# Side-chain replacements in a nanobody directed at a PadR domain

An alanine at the very start of a helix marks this site on the transcription regulator PadR N-terminal domain-containing protein from the Terrabacteria group. Further alanines and a serine follow along the helix, and a strand and a loop threonine lead into it. All structures here were modeled, so every effect on binding is a prediction and not a measurement.

Target sequence: MVDELGRWAEPGLLVLASLADGDKHGYAITNDVAEQVGVSLGPGTLYAALSRLEERGLIEGLPAEGRRRPYRLTAAGAAELSAQASRMQRLATLSLGRLRMASA

Starting nanobody sequence: DVQLVESGGGLVQPGGSLRLSCAASESNLGKYFMAWYRQGPGEQRELVAVIAKNGSTSYADSVKGRFTISRDNAKNMVYLLMSNLRPEDTAVYYCNRFASPPWGQGTQVTVSS

A model of the two together, with the target as the first chain:
């Protein structure tokens, strides 16, 4: 298990989030993540994440249309995304609450 | 917003079975990921099962092999077939489109000898 801040920003989670609103090929995922989250996923990082997620059954590749292969979020991927989003939301609520209560 | 009504709960002995139903009043459930959640006494609500538009499914580890989520798009219904029930399955069960408030009242399942 990852013990550092970087694990909640893992490229896999960003890919799942992008596919939650529709099937996308790799370039569309990269653009969506950059636009919505402000994170630039490099091609190597993106395709490694896609490979890992597909191997775990969290996404599935669809038949290619031309040179591009779209991906789709599976039920398992949706469940994983929901679990991680919930944990992040609890941490955010805790963190902001503690900051609000802190004295100067 | 879609109104979802859960039913089919009850008191059952360990090892028993129940089928829960989720009815939608006005939307085509077939367009969505649909999910069953449960909340035991003093516990947080947990995701139990998910069914995708294309029929693929996913289950929490605690219920794999015992619970089956399904849908009947013609009847606008989602089901949870629960088999080999255990006391730890005791909870209020809710269906939802991925934790989208408001939640229904749920249906109580009690597994007790």
């Amino acid at each position: 298990m990852v013990d550092e801040l970087g694990r909640w920003a893992e490229p896999g989670l960003l890919v799942l989030a992008s596919l939650a609103d529709g099937d996308k090929h790799g370039y569309a995922i990269t653009n969506d993540v950059a636009e919505q989250v402000g994170v630039s996923l490099g091609p190597g990082t993106l395709y490694a994440a896609l490979s890992r997620l597909e191997e775990r059954g969290l996404i599935e590749g669809l038949p290619a249309e031309g040179r591009r292969r779209p991906y789709r979020l599976t039920a398992a991927g949706a469940a994983e995304l929901s679990a991680q989003a919930s944990r992040m939301q609890r941490l955010a609520t805790l963190s902001l609450g503690r900051l609000r209560m802190a004295s100067a | 917003d879609v109104q979802l009504v859960e039913s089919g709960g009850g008191l059952v002995q360990p090892g028993g079975s129940l089928r829960l139903s989720c009815a939608a009043s006005e939307s085509n459930l077939g367009k969505y990921f649909m999910a069953w959640y449960r909340q035991g006494p003093g516990e947080q609500r947990e995701l139990v099962a998910v069914i995708a538009k294309n029929g693929s499914t996913s289950y929490a580890d605690s219920v794999k092999g015992r619970f089956t989520i399904s849908r009947d798009n013609a009847k606008n219904m989602v089901y949870l077939l629960m088999s080999n029930l255990r006391p730890e399955d005791t909870a209020v069960y809710y269906c939802n489109r991925f934790a989208s408030p408001p939640w229904g009242q749920g249906t109580q399942v009690t597994v007790s000898s």

Residues are numbered sequentially along each chain, without an antibody numbering scheme. In the starting model, the nanobody's F33 (CDR1) lay against target L73, T74, A75 and A78, and its framework L47 against A79. In CDR2, V50 met target A75 and A79, A52 met A75, and S58 met A75 and A76. F98 (CDR3) rested on target A78 and S82.

Each mutant was compared with the template, meaning the best design up to that point. All replacements were in the nanobody.

## 1. F33->Y

F33->Y was predicted to weaken binding. Phenylalanine had covered target L73, T74, A75 and A78, whereas the tyrosine mutant could not be placed reliably on the target. The added hydroxyl may lack room or a polar partner in this largely nonpolar patch. The template kept F33.

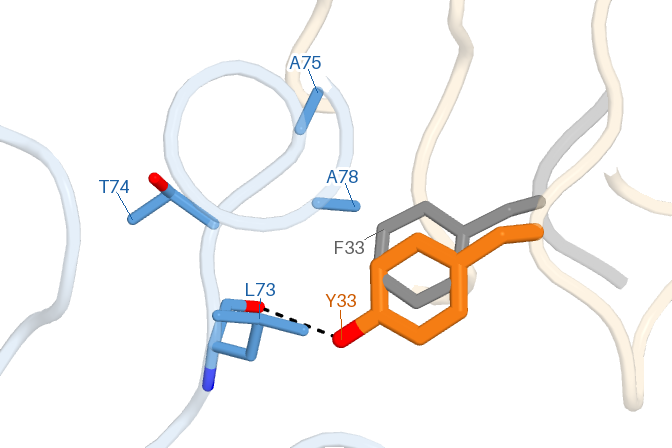
F33->Y beside target L73, T74, A75 and A78, with the old side chain in gray, the new one in orange and target residues in blue. Throughout, dashed lines are the polar contacts of just the one model drawn; the description keeps to bonds found in a majority of the models.

## 2. F98->Y

The F98->Y mutant was expected to be a weaker binder and was set aside. The original CDR3 ring had rested on target A78 and S82, but with tyrosine the binding arrangement became uncertain. The cost of burying a hydroxyl against the helix is one possible reason.

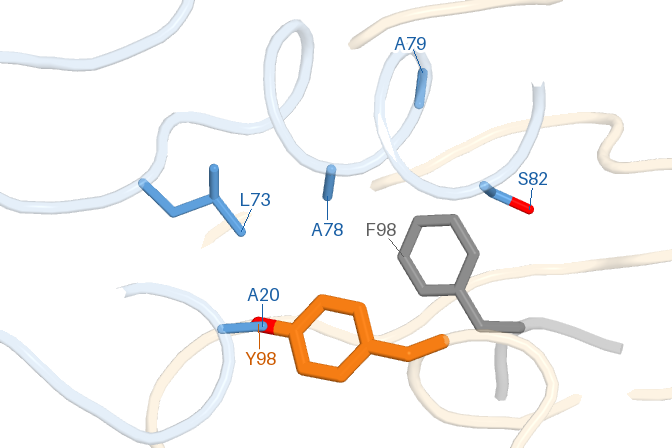
F98->Y with target A20, L73, A78, A79 and S82.

## 3. S58->F

S58->F was expected to help, and this mutant became the template. In CDR2, serine had touched target A75 and A76; phenylalanine kept these contacts and extended to A79. Alanines present only methyl groups, forming a low, nonpolar surface that a flat ring probably covers better than a small polar side chain.

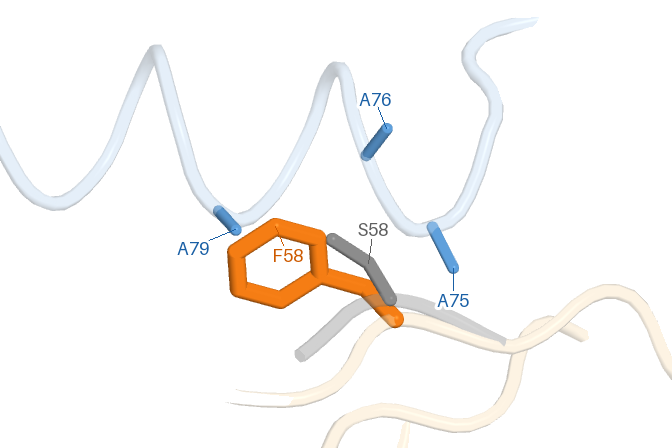
S58->F with target A75, A76 and A79.

## 4. F58->I

F58->I was predicted to weaken binding sharply. Where the ring had spanned target A75, A76 and A79, isoleucine gave no dependable model of the complex. Both side chains are hydrophobic, which suggests that the reach and flat shape of phenylalanine also mattered. F58 was retained.

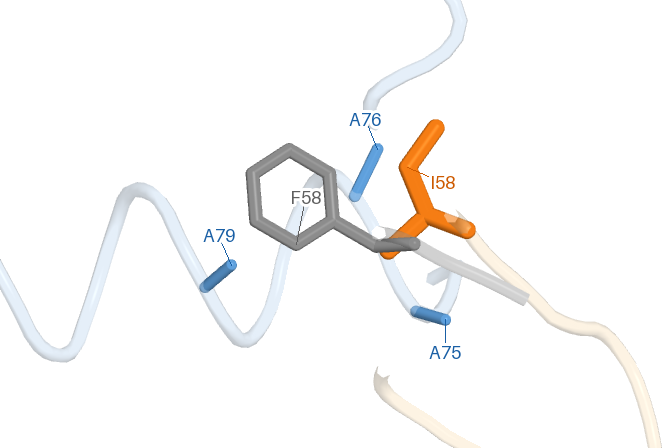
F58->I with target A75, A76 and A79.

## 5. S56->D

The S56->D mutant was expected to be a stronger binder and was carried forward. Aspartate preserved this CDR2 position's hydrogen bond to the backbone of target A75 and added close contact with that residue, although nanobody N54 lost its hydrogen bond to target E60. The first turn of a helix exposes backbone NH groups and carries a partial positive charge, so it plausibly suits a carboxylate.

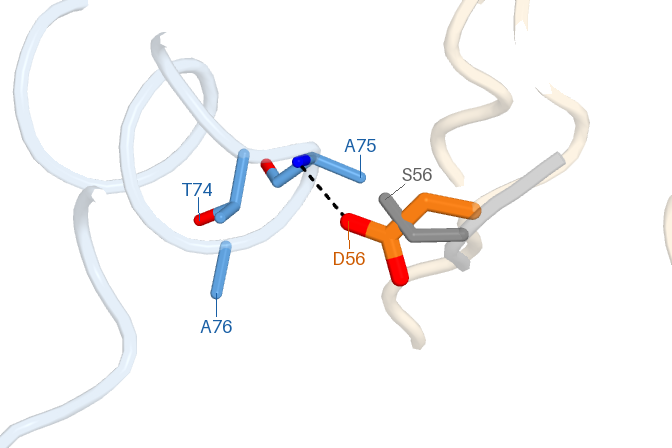
S56->D with target T74, A75 and A76.

## 6. N54->H + F98->M

Together, N54->H + F98->M were predicted to strengthen binding, and both entered the template. In CDR2, asparagine had only grazed target E60 and R72, while histidine lay against R72 and hydrogen-bonded to it. An uncharged imidazole can both stack on arginine and accept a hydrogen bond from it. Methionine at 98 kept the contact with target A78 but lost S82. The two contributions were not separated.

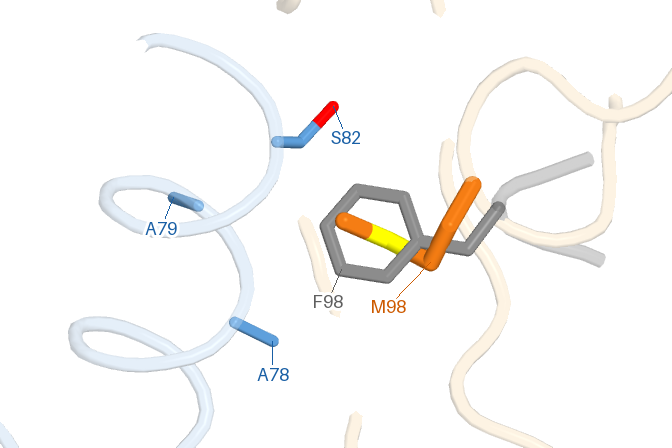
F98->M with target A78, A79 and S82.

## 7. K31->P

K31->P left predicted binding about the same and was not adopted. Neither lysine nor proline at this CDR1 position made a lasting contact with the target. The loop apparently tolerated losing a charge and gaining a more constrained backbone.

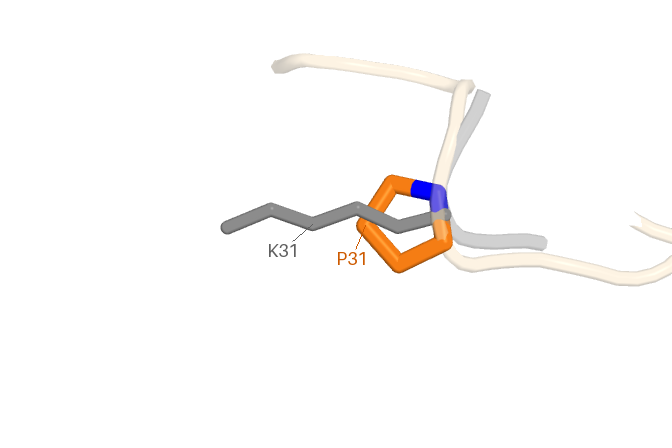
K31->P, with no target residue close enough to be drawn.

## 8. F33->I

F33->I was expected to hurt. Isoleucine still reached target A78 but gave up L73, T74 and A75. The shorter, branched side chain seemed unable to bridge the strand, loop and helix as the ring had, and F33 stayed.

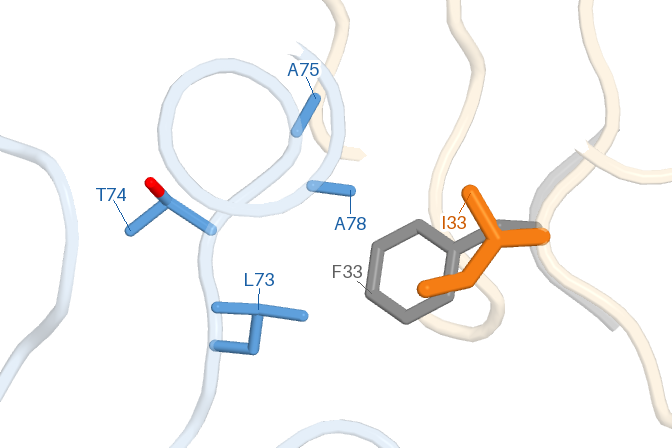
F33->I with target L73, T74, A75 and A78.

## 9. F58->R

With F58->R, the nanobody was expected to be a weaker binder, so the template was unchanged. Arginine touched target A75 and A76 but missed A79, as serine had. Despite its length, a flexible, charged side chain probably makes a poorer cover for methyl groups than a phenyl ring.

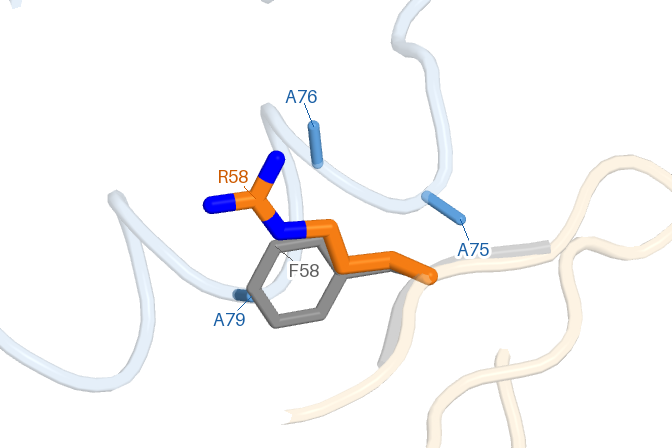
F58->R with target A75, A76 and A79.

## 10. F33->I + F58->I

F33->I + F58->I was predicted to weaken binding greatly and was rejected. The rings had together covered the target from L73 to A79, and without them the nanobody's placement was uncertain. This agreed with the unfavorable predictions for each replacement alone.

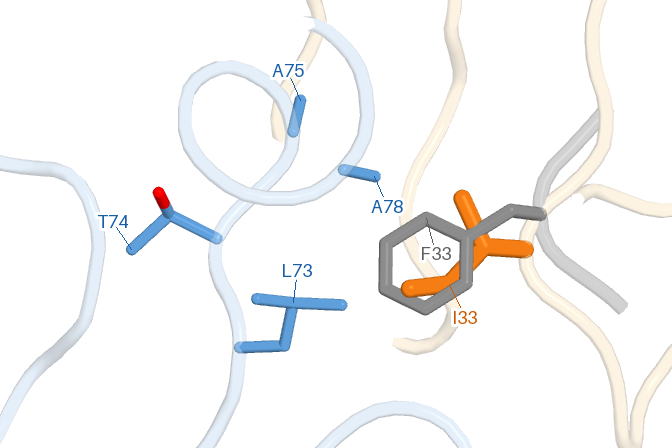
F33->I with target L73, T74, A75 and A78.

## 11. A52->G + M98->L + A99->G

The combination A52->G + M98->L + A99->G was expected to help and became the template. Leucine at 98 kept target A78 and regained S82, perhaps because its branched tip fitted the helix better than methionine did. Position 52 in CDR2 only brushed target A75, and position 99 in CDR3 only brushed S82, both before and after. The glycines may have let their loops adjust, but no replacement could be credited individually.

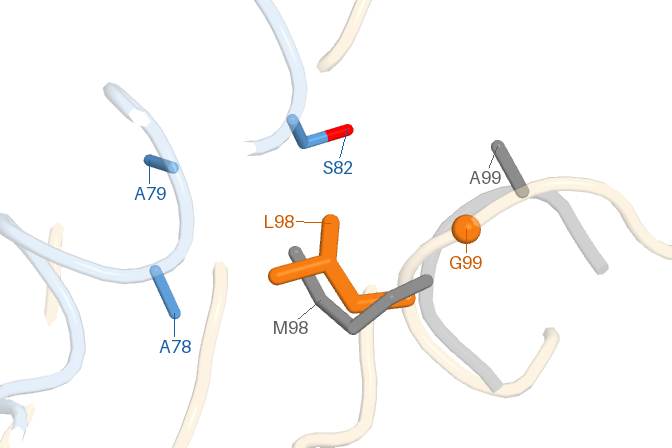
M98->L + A99->G with target A78, A79 and S82.

## 12. L29->I

L29->I was expected to make little difference. This CDR1 position had no persistent target contact with either isomer, so the change in branching probably went unfelt at the interface. The template kept L29.

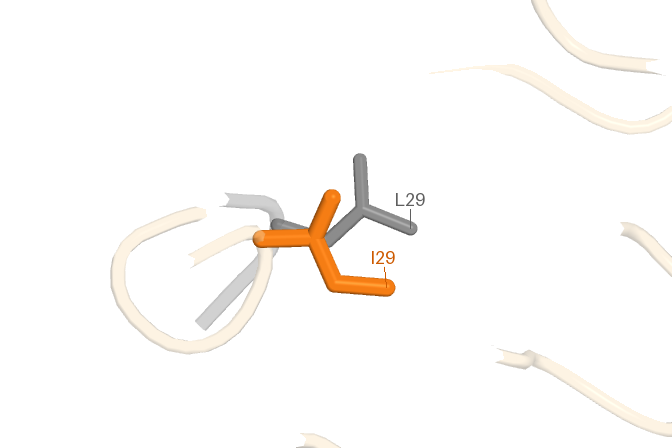
L29->I, with no target residue close enough to be drawn.

## 13. N28->S + K53->R

Predicted binding was essentially unchanged by N28->S + K53->R, and neither was kept. Position 28 in CDR1 remained out of steady contact. In CDR2, arginine formed a hydrogen bond to the backbone of target A20, where lysine had had no regular partner. Such a peripheral bond may only repay the cost of displacing water and immobilizing a long side chain.

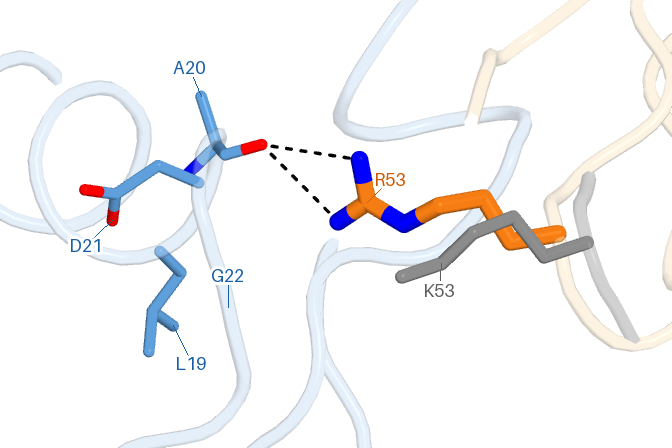
K53->R with target L19, A20, D21 and G22.

## 14. K31->P

On the updated template, K31->P was again expected neither to help nor to hurt. As in mutant 7, neither residue engaged the target consistently, and lysine was retained.

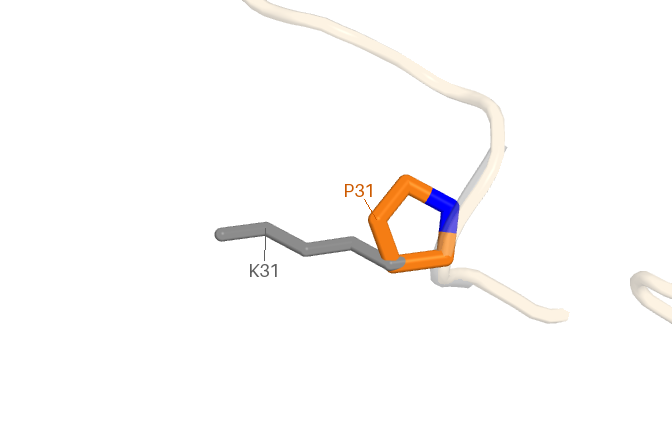
K31->P, with no target residue near enough to be shown.

## 15. F33->T

The F33->T mutant was expected to be a much weaker binder and was discarded. Threonine lost target L73, T74 and A75 and made only glancing contact with A78. Being small and partly polar, it probably left most of the patch uncovered.

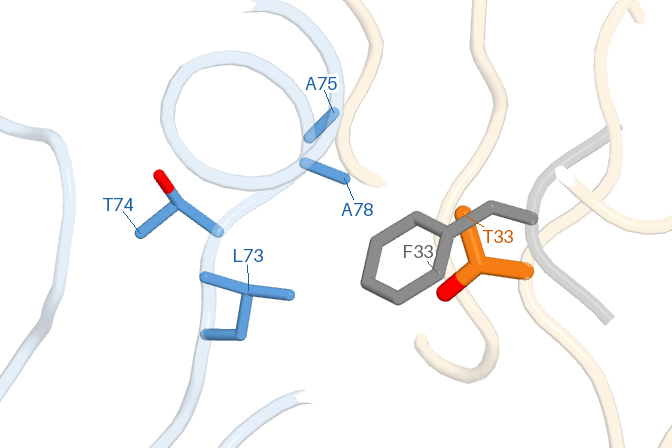
F33->T with target L73, T74, A75 and A78.

## 16. F33->I

Repeated on the current template, F33->I was predicted to weaken binding severely. Once more, isoleucine held target A78 and lost L73, T74 and A75. These contacts did not explain why the penalty was larger than in mutant 8. F33 remained.

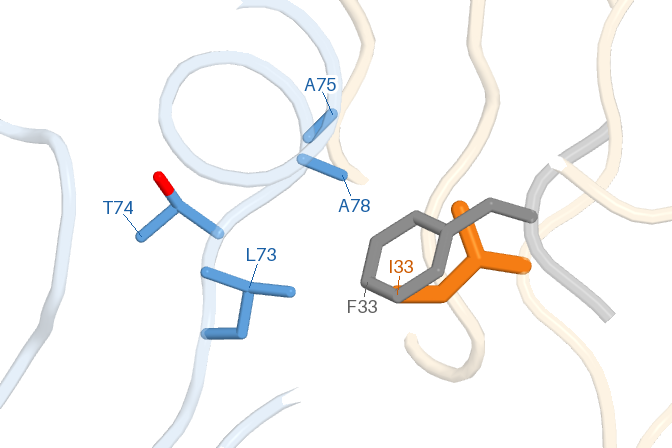
F33->I with target L73, T74, A75 and A78.

## 17. F33->L + F58->Y + L98->I

F33->L + F58->Y + L98->I was expected to hurt substantially, and none was adopted. Leucine at 33 retained only target A78. Tyrosine at 58 still covered A75, A76 and A79, and isoleucine at 98 still met A78 and S82, but nanobody D56 no longer nestled against target A75. Given the earlier mutants at 33, losing that ring was the likeliest cause, although the other replacements may have contributed.

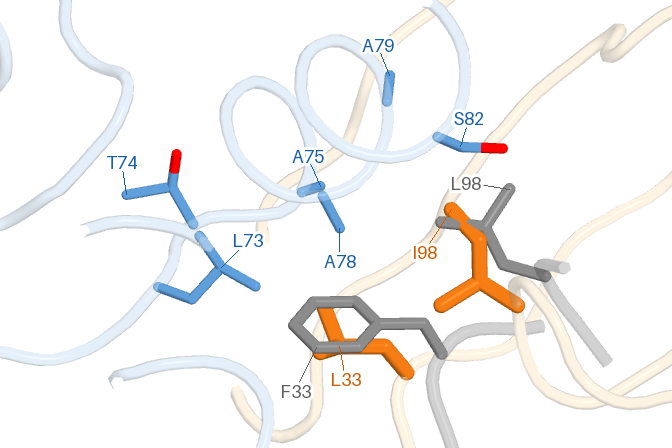
F33->L + L98->I with target L73, T74, A75, A78, A79 and S82.

## 18. V50->L + G99->N

V50->L + G99->N was predicted to weaken binding and was not kept. Valine in CDR2 had by now touched only target A75; leucine added A78 and A79, but nanobody L98 lost its contact with A78. Asparagine at 99 skimmed target S82, as glycine had, and also S86. The larger residue at 50 may have crowded L98 aside, though its effect was not isolated.

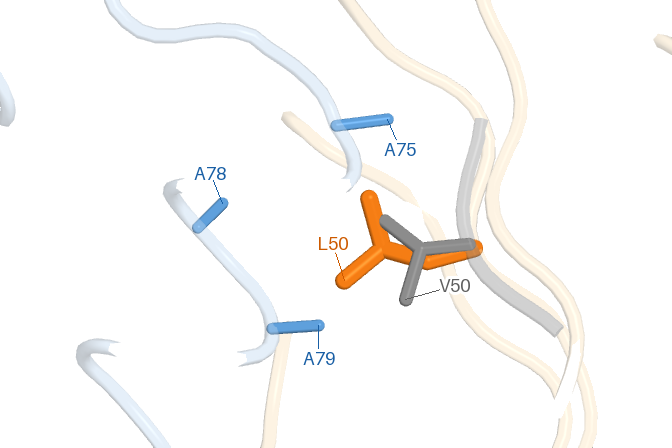
V50->L with target A75, A78 and A79.

## The final design

Mutant 11 was the best design overall and was expected to be a much stronger binder than the starting nanobody, with a confidently modeled interface. It differed from the start by A52->G + N54->H + S56->D + S58->F + F98->L + A99->G.

Final sequence: DVQLVESGGGLVQPGGSLRLSCAASESNLGKYFMAWYRQGPGEQRELVAVIGKHGDTFYADSVKGRFTISRDNAKNMVYLLMSNLRPEDTAVYYCNRLGSPPWGQGTQVTVSS

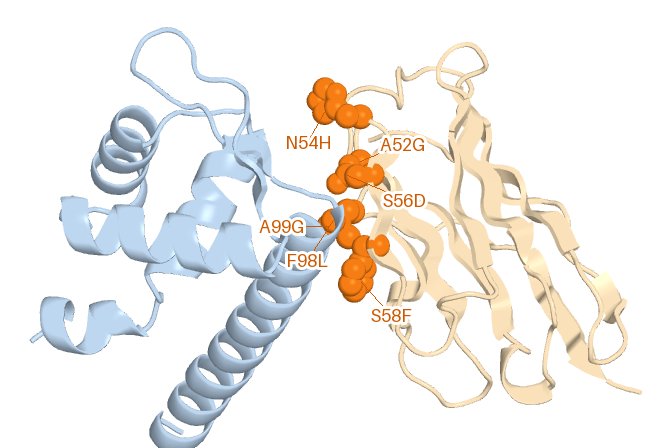
The final complex, with the target in pale blue, the nanobody in pale orange and side chains that differ from the start as orange spheres.

## What the predictions favor at this site

The predictions favor covering the target's alanine-rich helix with flat, nonpolar side chains. Nanobody F33 spanned target L73, T74, A75 and A78, and F58 covered A75, A76 and A79. Around them, nanobody L47 met target A79, V50 met A75, and L98 met A78 and S82.

At the edge of this patch, the models favor aspartate at nanobody position 56, hydrogen-bonded to the target's A75 backbone. Histidine at 54, paired with target R72, was also part of the best design, but like L98, G52 and G99 it was supported only in combination.

The predictions argue against smaller side chains at nanobody position 33, tyrosine at 33 or 98, and isoleucine or arginine at 58. Extra bulk at 50 and 99 together was also unfavorable. The replacements tried at 28, 29, 31 and 53 offered no predicted gain, suggesting that attention is better spent on side chains that fit the helix without displacing their neighbors.